The target is a YraN family protein from an unclassified Rhizobium, and the sequence used may represent only one domain of it.

Target sequence: MTAPSRDRRRAFFRGHVAEHIAAFYLIAKGYRIMAMRYKTRSGEIDIIARKKDLAVFIEVKARASIEDGLNAVTAETQERIRRASDIWISRRPHPVDLGMRYDVLVVRPWRWPAHFISYF

The site combines a helical surface with a neighbouring strand and the loop between them. The binder is a nanobody of 119 residues, with three binding loops, CDR1 to CDR3.

Starting design: QVQLVESGGGLVQAGGSLRLSCAASGSNIEATNQGWYRQAPGKQRELVATIFRAGGTLYADSVKGRFTISRDNAKNTVYLQMNSLKPEDTAVYYCRHSPAVDDSATKYWGQGTQVTVSS

Structure prediction before any mutation:
Amino acid sequence: MTAPSRDRRRAFFRGHVAEHIAAFYLIAKGYRIMAMRYKTRSGEIDIIARKKDLAVFIEVKARASIEDGLNAVTAETQERIRRASDIWISRRPHPVDLGMRYDVLVVRPWRWPAHFISYF
Amino acid sequence: QVQLVESGGGLVQAGGSLRLSCAASGSNIEATNQGWYRQAPGKQRELVATIFRAGGTLYADSVKGRFTISRDNAKNTVYLQMNSLKPEDTAVYYCRHSPAVDDSATKYWGQGTQVTVSS
């Protein structure tokens, strides 16, 4: 009874913190945040960012190791992100003018985020 | 450097069909969005069809149901199948790619291919 609710709260809080850390990290690298937790019927995208004419769709993983973070990005998740990104880009004024890139950002405790550009 | 070569245009009777091709070199079409634009004499260039990286498509209302955009990744080529052509489809057709993942910011156009639809 008591242990599951504390563990879920901590995991949820770490997820929220990880996404904010990822967003600030991306801003420091010169990206502009366009959306967070963008939801569609085809999937959800953790962060959508833009740098010049490039739209970047980022999956954020909060894990103890890089390997665990990357392994958590399954082919099914990748496909859902791609479909959701097509919906988002189609709603831009000039969608052919934007490139699309899919990144993974692994956030680890007490470490700088690891940014895997064009992961998928 | 990216090069785009349009082909497949020509003269066709109203109600006919044409298939335009846009062969790309210097970029991978899997890494870009692609669009077909057209420009009739004295008019502004307009977007008629788009295909996105995951295969989603978007069409101008004037061509929806008649035109189909597609691509062949192995040939690095984007196509526009144009059916039920009307004289108002007469224009020079251009293909265009989005910036690649490395984002050169350079916008590339081909020379265009003329499509003429006679009554």

Residues are numbered sequentially along each chain, not by an antibody scheme. All structures and effects on binding described here are computed, and none is measured in the laboratory.

At the outset, CDR2 lies against the target's helix around Asp86, CDR1 reaches Leu98 and Met100, and CDR3 meets Val96, Asp97 and Arg101. This design is the initial running best, and each trial mutates whichever design holds that place.

The first trial changes alanine 100 to proline in CDR3, where the alanine only grazes the target's Leu54. This probably makes little difference to binding, and the running best stands. Proline forms no lasting contact, so there seems to be little to gain or lose from a small residue here.

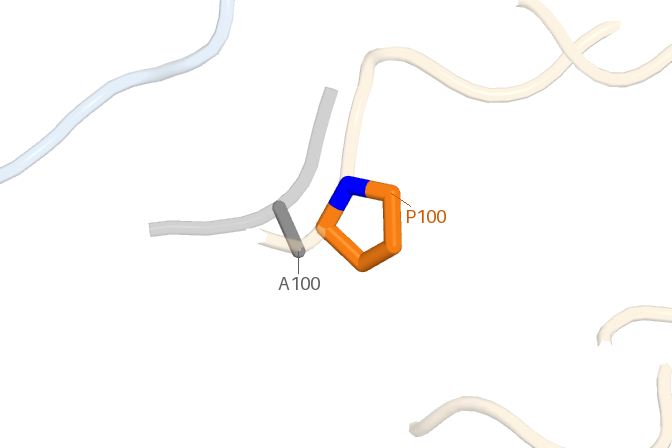
Alanine 100 to proline, with no target residue near enough to draw; close-ups show the old side chain in gray, the new in orange and target residues in blue. Here and below, any dashes link polar atoms that lie close in one sampled model; a bond that most other predictions lack is treated as absent in the text.

The second trial combines glycine 35 to glutamate, leucine 58 to isoleucine and histidine 97 to asparagine. The binder's Gly35 and His97 brush the target's Val96, and its Leu58 brushes Ser90. In the prediction, the combination greatly weakens binding. No reliable binding arrangement emerges, and the loss cannot be assigned to any one mutation.

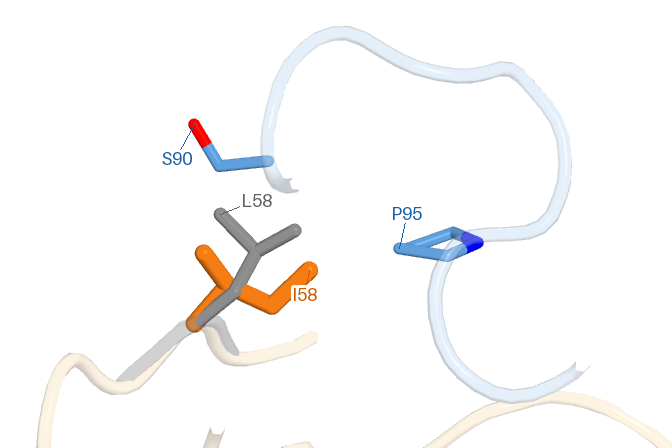
Leucine 58 to isoleucine, overlaid on the earlier pose, with the target's Ser90 and Pro95.

The third trial changes glutamate 30 to arginine, reversing the charge of a CDR1 residue that has no steady contact with the target. With this mutation, the target is expected to find the binder a much looser partner. The complex becomes uncertain, which the contacts do not explain.

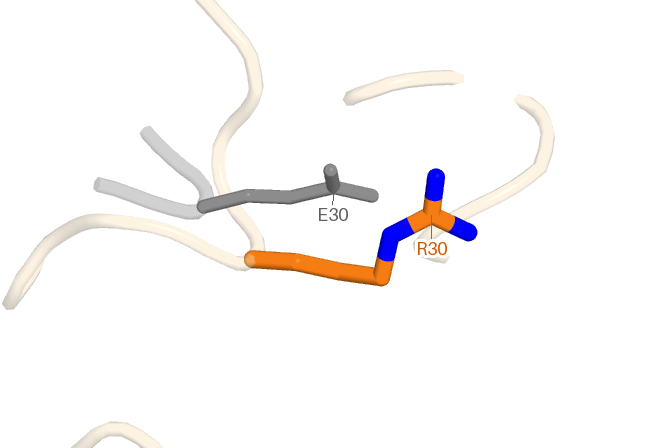
Glutamate 30 to arginine, with no target residue near enough to draw.

The fourth trial changes glycine 35 to arginine, again at the position that skims the target's Val96. The mutant is predicted to bind far less avidly than the running best, and it has no dependable placement. Both variants with a long, charged residue here fare badly, suggesting little room beside the target's valine.

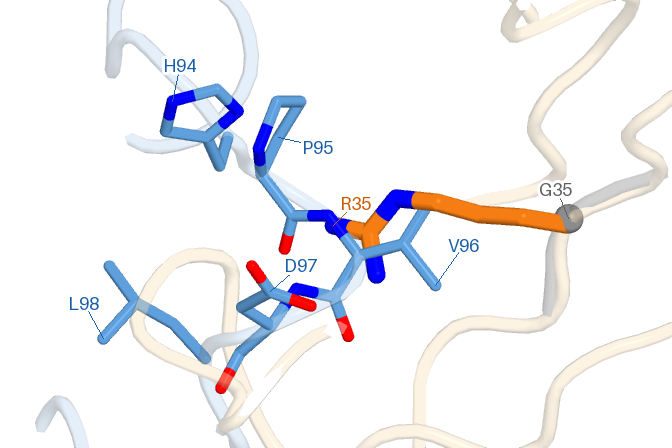
Glycine 35 to arginine, overlaid on the earlier pose, with the target's His94 to Leu98.

The fifth trial brings together glutamate 30 to arginine, arginine 53 to valine and lysine 107 to arginine. Glu30 has no stable partner. Arg53, in CDR2, rests on the target's Met100 and Tyr102 and hydrogen-bonds to the Met100 backbone, while Lys107, in CDR3, forms a salt bridge with Asp97. In the model, this variant looks like a better binder, and it becomes the running best with all three mutations.

Val53 lies against the target's Arg82, Met100 and Tyr102, and its backbone bonds to Asp86. Arg107 forms a salt bridge with the target's Asp53 and bonds to the Asp97 backbone. Elsewhere in CDR3, Ser98 gains contacts with Val96 and Asp97, and Asp102 gains a backbone bond to Arg101, which the binder's Val101 no longer touches. A compact hydrophobic residue and a far-reaching guanidinium group plausibly suit their respective patches, but neither is tested alone. Arg30 still has no steady contact, and is evidently tolerated in this company.

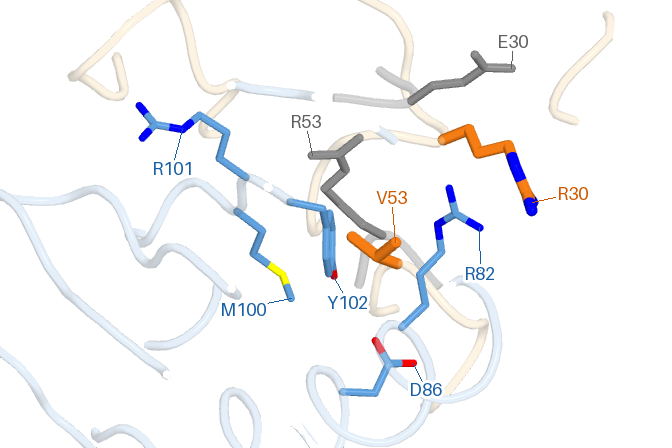
Arginine 53 to valine and glutamate 30 to arginine, with the target's Arg82, Asp86, Met100, Arg101 and Tyr102.

The sixth trial changes arginine 107 to asparagine, replacing the side chain that engages the target's Asp53 and Asp97. When this is introduced into the running best, predicted binding is severely weakened, and the binder has no well-defined position. Asparagine is short and neutral, so it presumably cannot serve this acidic patch as lysine and arginine do.

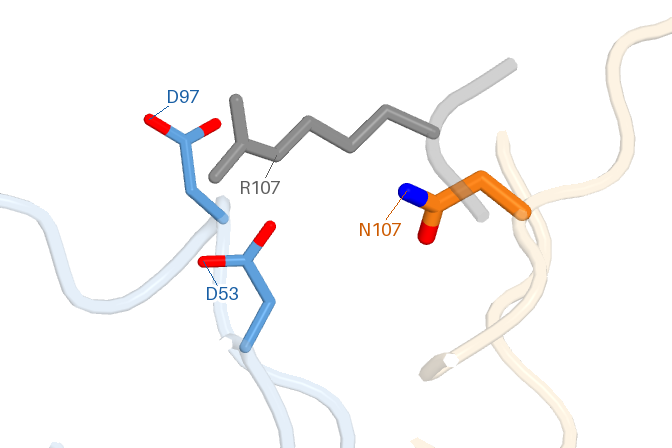
Arginine 107 to asparagine, with the target's Asp53 and Asp97.

The seventh trial changes phenylalanine 52 to histidine in CDR2, where the ring sits against the target's Asp86, Ile89, Ser90 and Pro95. This probably impairs binding greatly, and no convincing complex is obtained. The more polar imidazole may be a poor match for the nonpolar surface around Ile89.

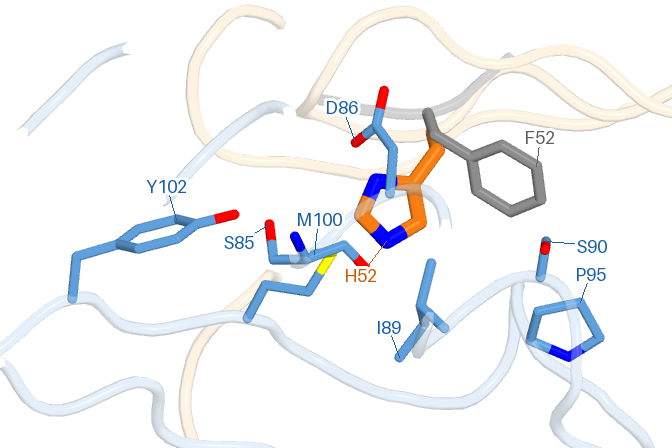
Phenylalanine 52 to histidine, overlaid on the earlier pose, with target residues including Asp86, Ile89, Ser90 and Pro95.

The eighth trial changes phenylalanine 52 to valine, at the same helical patch. The mutation sharply weakens modelled binding and again leaves the pose unresolved. Valine is nonpolar, but it is short and branches close to the backbone, so it may fail to reach the helix.

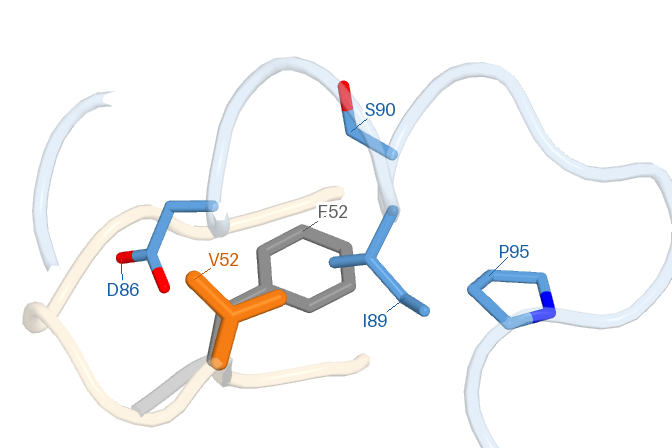
Phenylalanine 52 to valine, overlaid on the earlier pose, with the target's Asp86, Ile89, Ser90 and Pro95.

The ninth trial changes alanine 100 to tryptophan, where the alanine now lightly touches the target's Leu54 and Met100. If this is engineered into the binder, the target is predicted to find it a far looser partner. The indole does reach Leu54, Arg101, Ile117 and Ser118. However, the binder's Ser98 no longer packs against Asp97, its Asp102 loses the bond to Arg101, and its Asp103 loses a hydrogen bond to Tyr31. Unlike proline, the bulky ring appears to displace the surrounding loop.

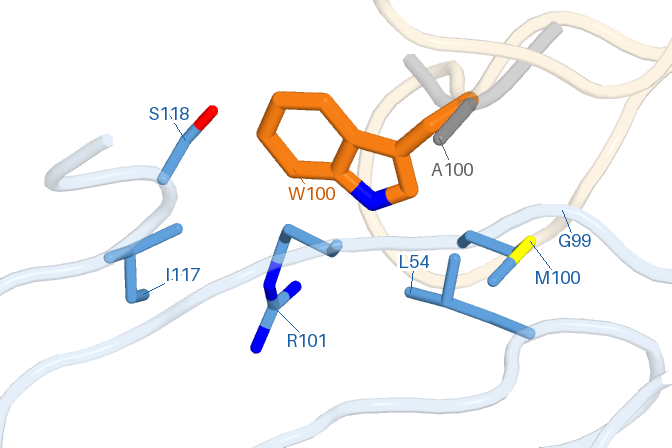
Alanine 100 to tryptophan, with target residues including Leu54, Arg101, Ile117 and Ser118.

The tenth trial changes phenylalanine 52 to leucine, replacing the ring that contacts the target's Asp86, Ile89, Ser90 and Pro95. The mutant is expected to bind far more avidly, and it becomes the running best. Leucine keeps the contacts with Asp86, Ile89 and Ser90 while giving up Pro95. It is longer than valine, less polar than histidine and less bulky than phenylalanine, which may let CDR2 settle more comfortably on the helix.

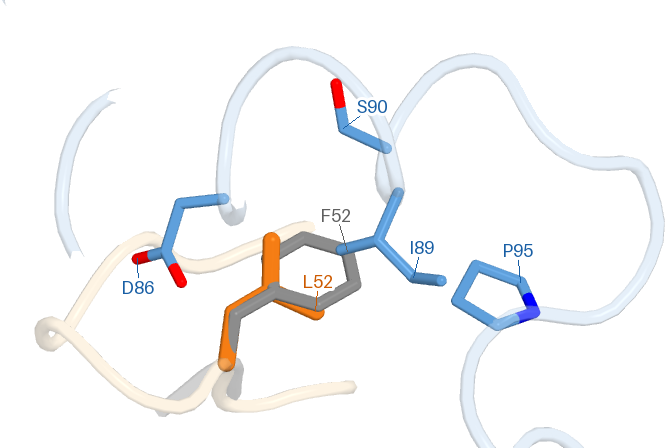
Phenylalanine 52 to leucine, with the target's Asp86, Ile89, Ser90 and Pro95.

The eleventh trial changes alanine 31 to asparagine in CDR1, where the alanine makes only glancing contact with the target's Met100. The variant looks like a better binder in the prediction, and it is carried forward. Asn31 hydrogen-bonds to the target's Arg82 and to the backbone of Phe120, and rests against Tyr102. Its small amide can both donate and accept hydrogen bonds, which may suit this polar edge of the site.

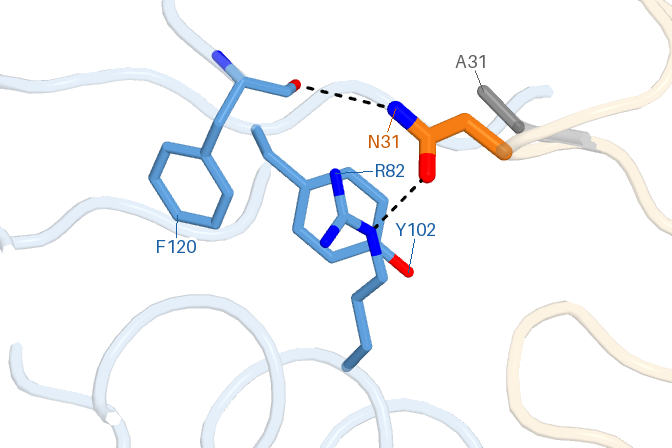
Alanine 31 to asparagine, with the target's Arg82, Tyr102 and Phe120.

The twelfth trial changes aspartate 102 to glutamate, at a CDR3 residue whose backbone bonds to the target's Arg101. When this is introduced, computed binding is essentially unchanged, and the aspartate is retained. Glutamate makes the same bond, as is reasonable for a contact that does not use the side chain.

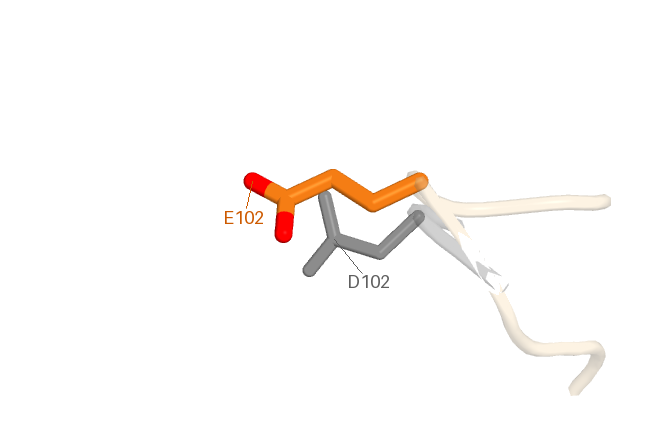
Aspartate 102 to glutamate, with no target residue near enough to draw.

The thirteenth trial combines leucine 52 to asparagine, aspartate 103 to tyrosine and alanine 105 to asparagine. Leu52 lies on the target's helix, Asp103 forms salt bridges with Lys51 and Arg101 and a hydrogen bond with Tyr31, and Ala105 rests on the target's Asp53. Together these mutations probably impair binding severely, and no trustworthy pose results. Removing either the hydrophobic contact or the charge pairing could be responsible, and the trial does not separate the three changes.

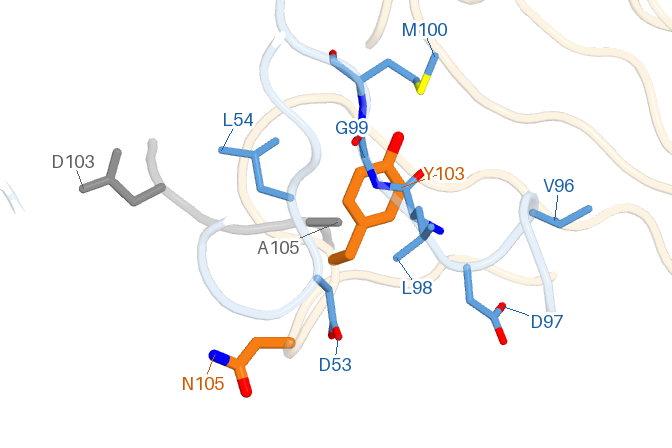
Aspartate 103 to tyrosine and alanine 105 to asparagine, overlaid on the earlier pose, with the target's Asp53, Leu54 and Val96 to Met100.

The fourteenth trial changes valine 53 to leucine, where the valine touches the target's Arg82, Met100 and Tyr102 and bonds through its backbone to Asp86. This is predicted to weaken binding greatly. Leucine keeps all these contacts, but the binder's Asn31 loses its hold on Arg82 and Tyr102, and its Arg30 moves away from the like-charged Arg82. The longer side chain may crowd CDR1, although these changes need not account for so large a loss.

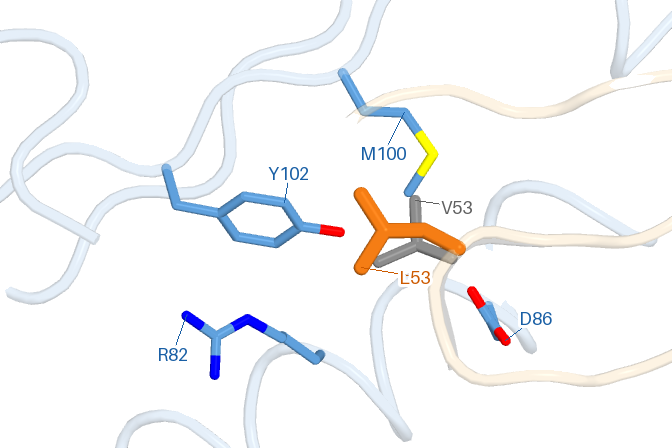
Valine 53 to leucine, with the target's Arg82, Asp86, Met100 and Tyr102.

The fifteenth trial combines asparagine 33 to tryptophan, threonine 50 to phenylalanine and leucine 52 to glutamine. Asn33 bonds to the backbone of the target's Pro95 and touches Met100, Thr50 rests on Val96, and Leu52 meets the helix. With these mutations, the target is expected to find the binder a much looser partner, and the pose is undetermined. Crowding by the aromatic rings and polarity at position 52 are both possible causes.

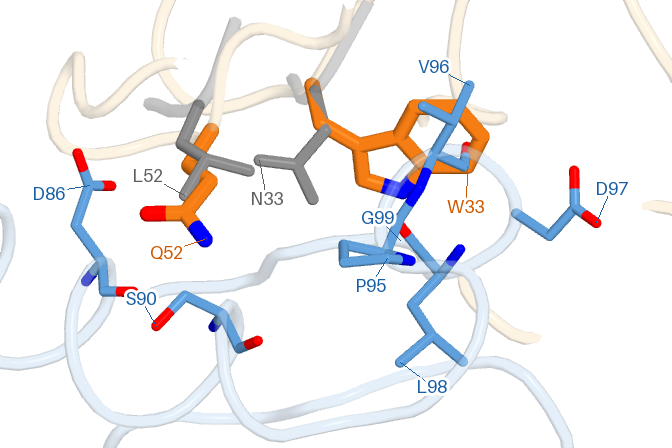
Asparagine 33 to tryptophan and leucine 52 to glutamine, overlaid on the earlier pose, with the target's Asp86, Ser90 and Pro95 to Gly99.

The sixteenth trial changes asparagine 31 to threonine, replacing the amide that engages the target's Arg82, Tyr102 and Phe120. By prediction, the mutant should bind about as well as the running best, which keeps its asparagine. Threonine merely brushes Met100, and the binder's Arg107 no longer packs against Asp53. The contacts do not explain this tolerance, and it cautions against crediting the gain from asparagine to its hydrogen bonds alone.

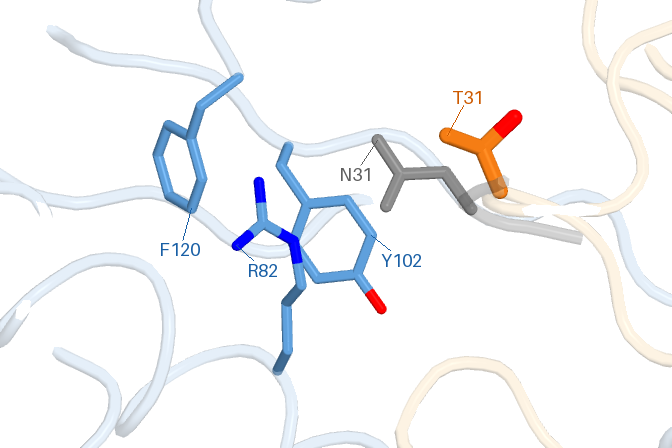
Asparagine 31 to threonine, with the target's Arg82, Tyr102 and Phe120.

The seventeenth trial changes asparagine 31 to phenylalanine, at the same junction of the target's Arg82, Tyr102 and Phe120. The modelled variant looks like a worse binder than the running best. The ring touches only Arg82 and makes no hydrogen bonds, while the binder's Arg30 shifts away from Arg82. Since threonine also forgoes those bonds, bulk is the likelier difficulty.

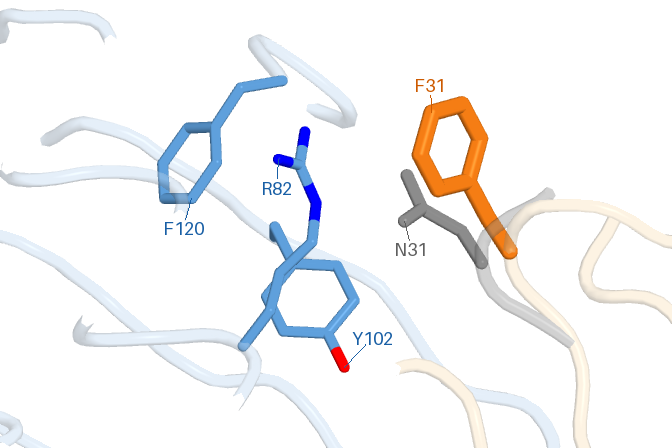
Asparagine 31 to phenylalanine, with the target's Arg82, Tyr102 and Phe120.

The eighteenth trial changes asparagine 31 to histidine, again replacing the amide held by the target's Arg82, Tyr102 and Phe120. When this is introduced, predicted binding is weakened. Histidine touches and hydrogen-bonds to Arg82 but loses the other partners, and Arg30 again withdraws. Even a polar ring seems to fit less well than a small polar side chain.

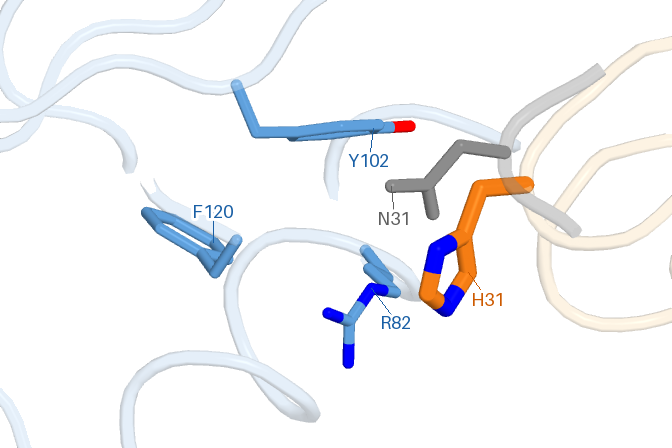
Asparagine 31 to histidine, with the target's Arg82, Tyr102 and Phe120.

The best design overall is therefore that of the eleventh trial, which differs from the start by Arg30, Asn31, Leu52, Val53 and Arg107. Its interface is modelled with confidence, and its predicted binding is far better than that of the starting design.

Final design: QVQLVESGGGLVQAGGSLRLSCAASGSNIRNTNQGWYRQAPGKQRELVATILVAGGTLYADSVKGRFTISRDNAKNTVYLQMNSLKPEDTAVYYCRHSPAVDDSATRYWGQGTQVTVSS

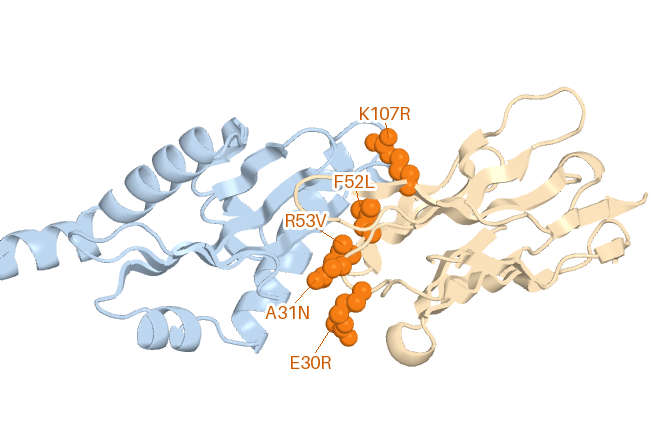
The final complex, with the target in pale blue, the binder in pale orange and the side chains that differ from the start as orange spheres.

Against this target, the predictions favor a closely fitted CDR2, with the backbone of residues 53 to 56 bonding to the target's Asp86. Position 52 does best with leucine against Ile89 and Ser90, and poorly with valine or histidine. Position 53 prefers valine to leucine beside Met100 and Tyr102. In CDR1, position 31 favors a small polar residue, asparagine or threonine, near the target's Arg82. In CDR3, the favored design pairs complementary charges: a long basic residue at 107 meets the target's Asp53 and Asp97, Arg96 meets Asp97, and Asp103 meets Lys51 and Arg101, although only position 107 is tested alone. The predictions argue against removing the charge at 107, placing rings at 31, or adding bulk at 35 or 100, and they show that new contacts can come at the expense of neighbouring ones.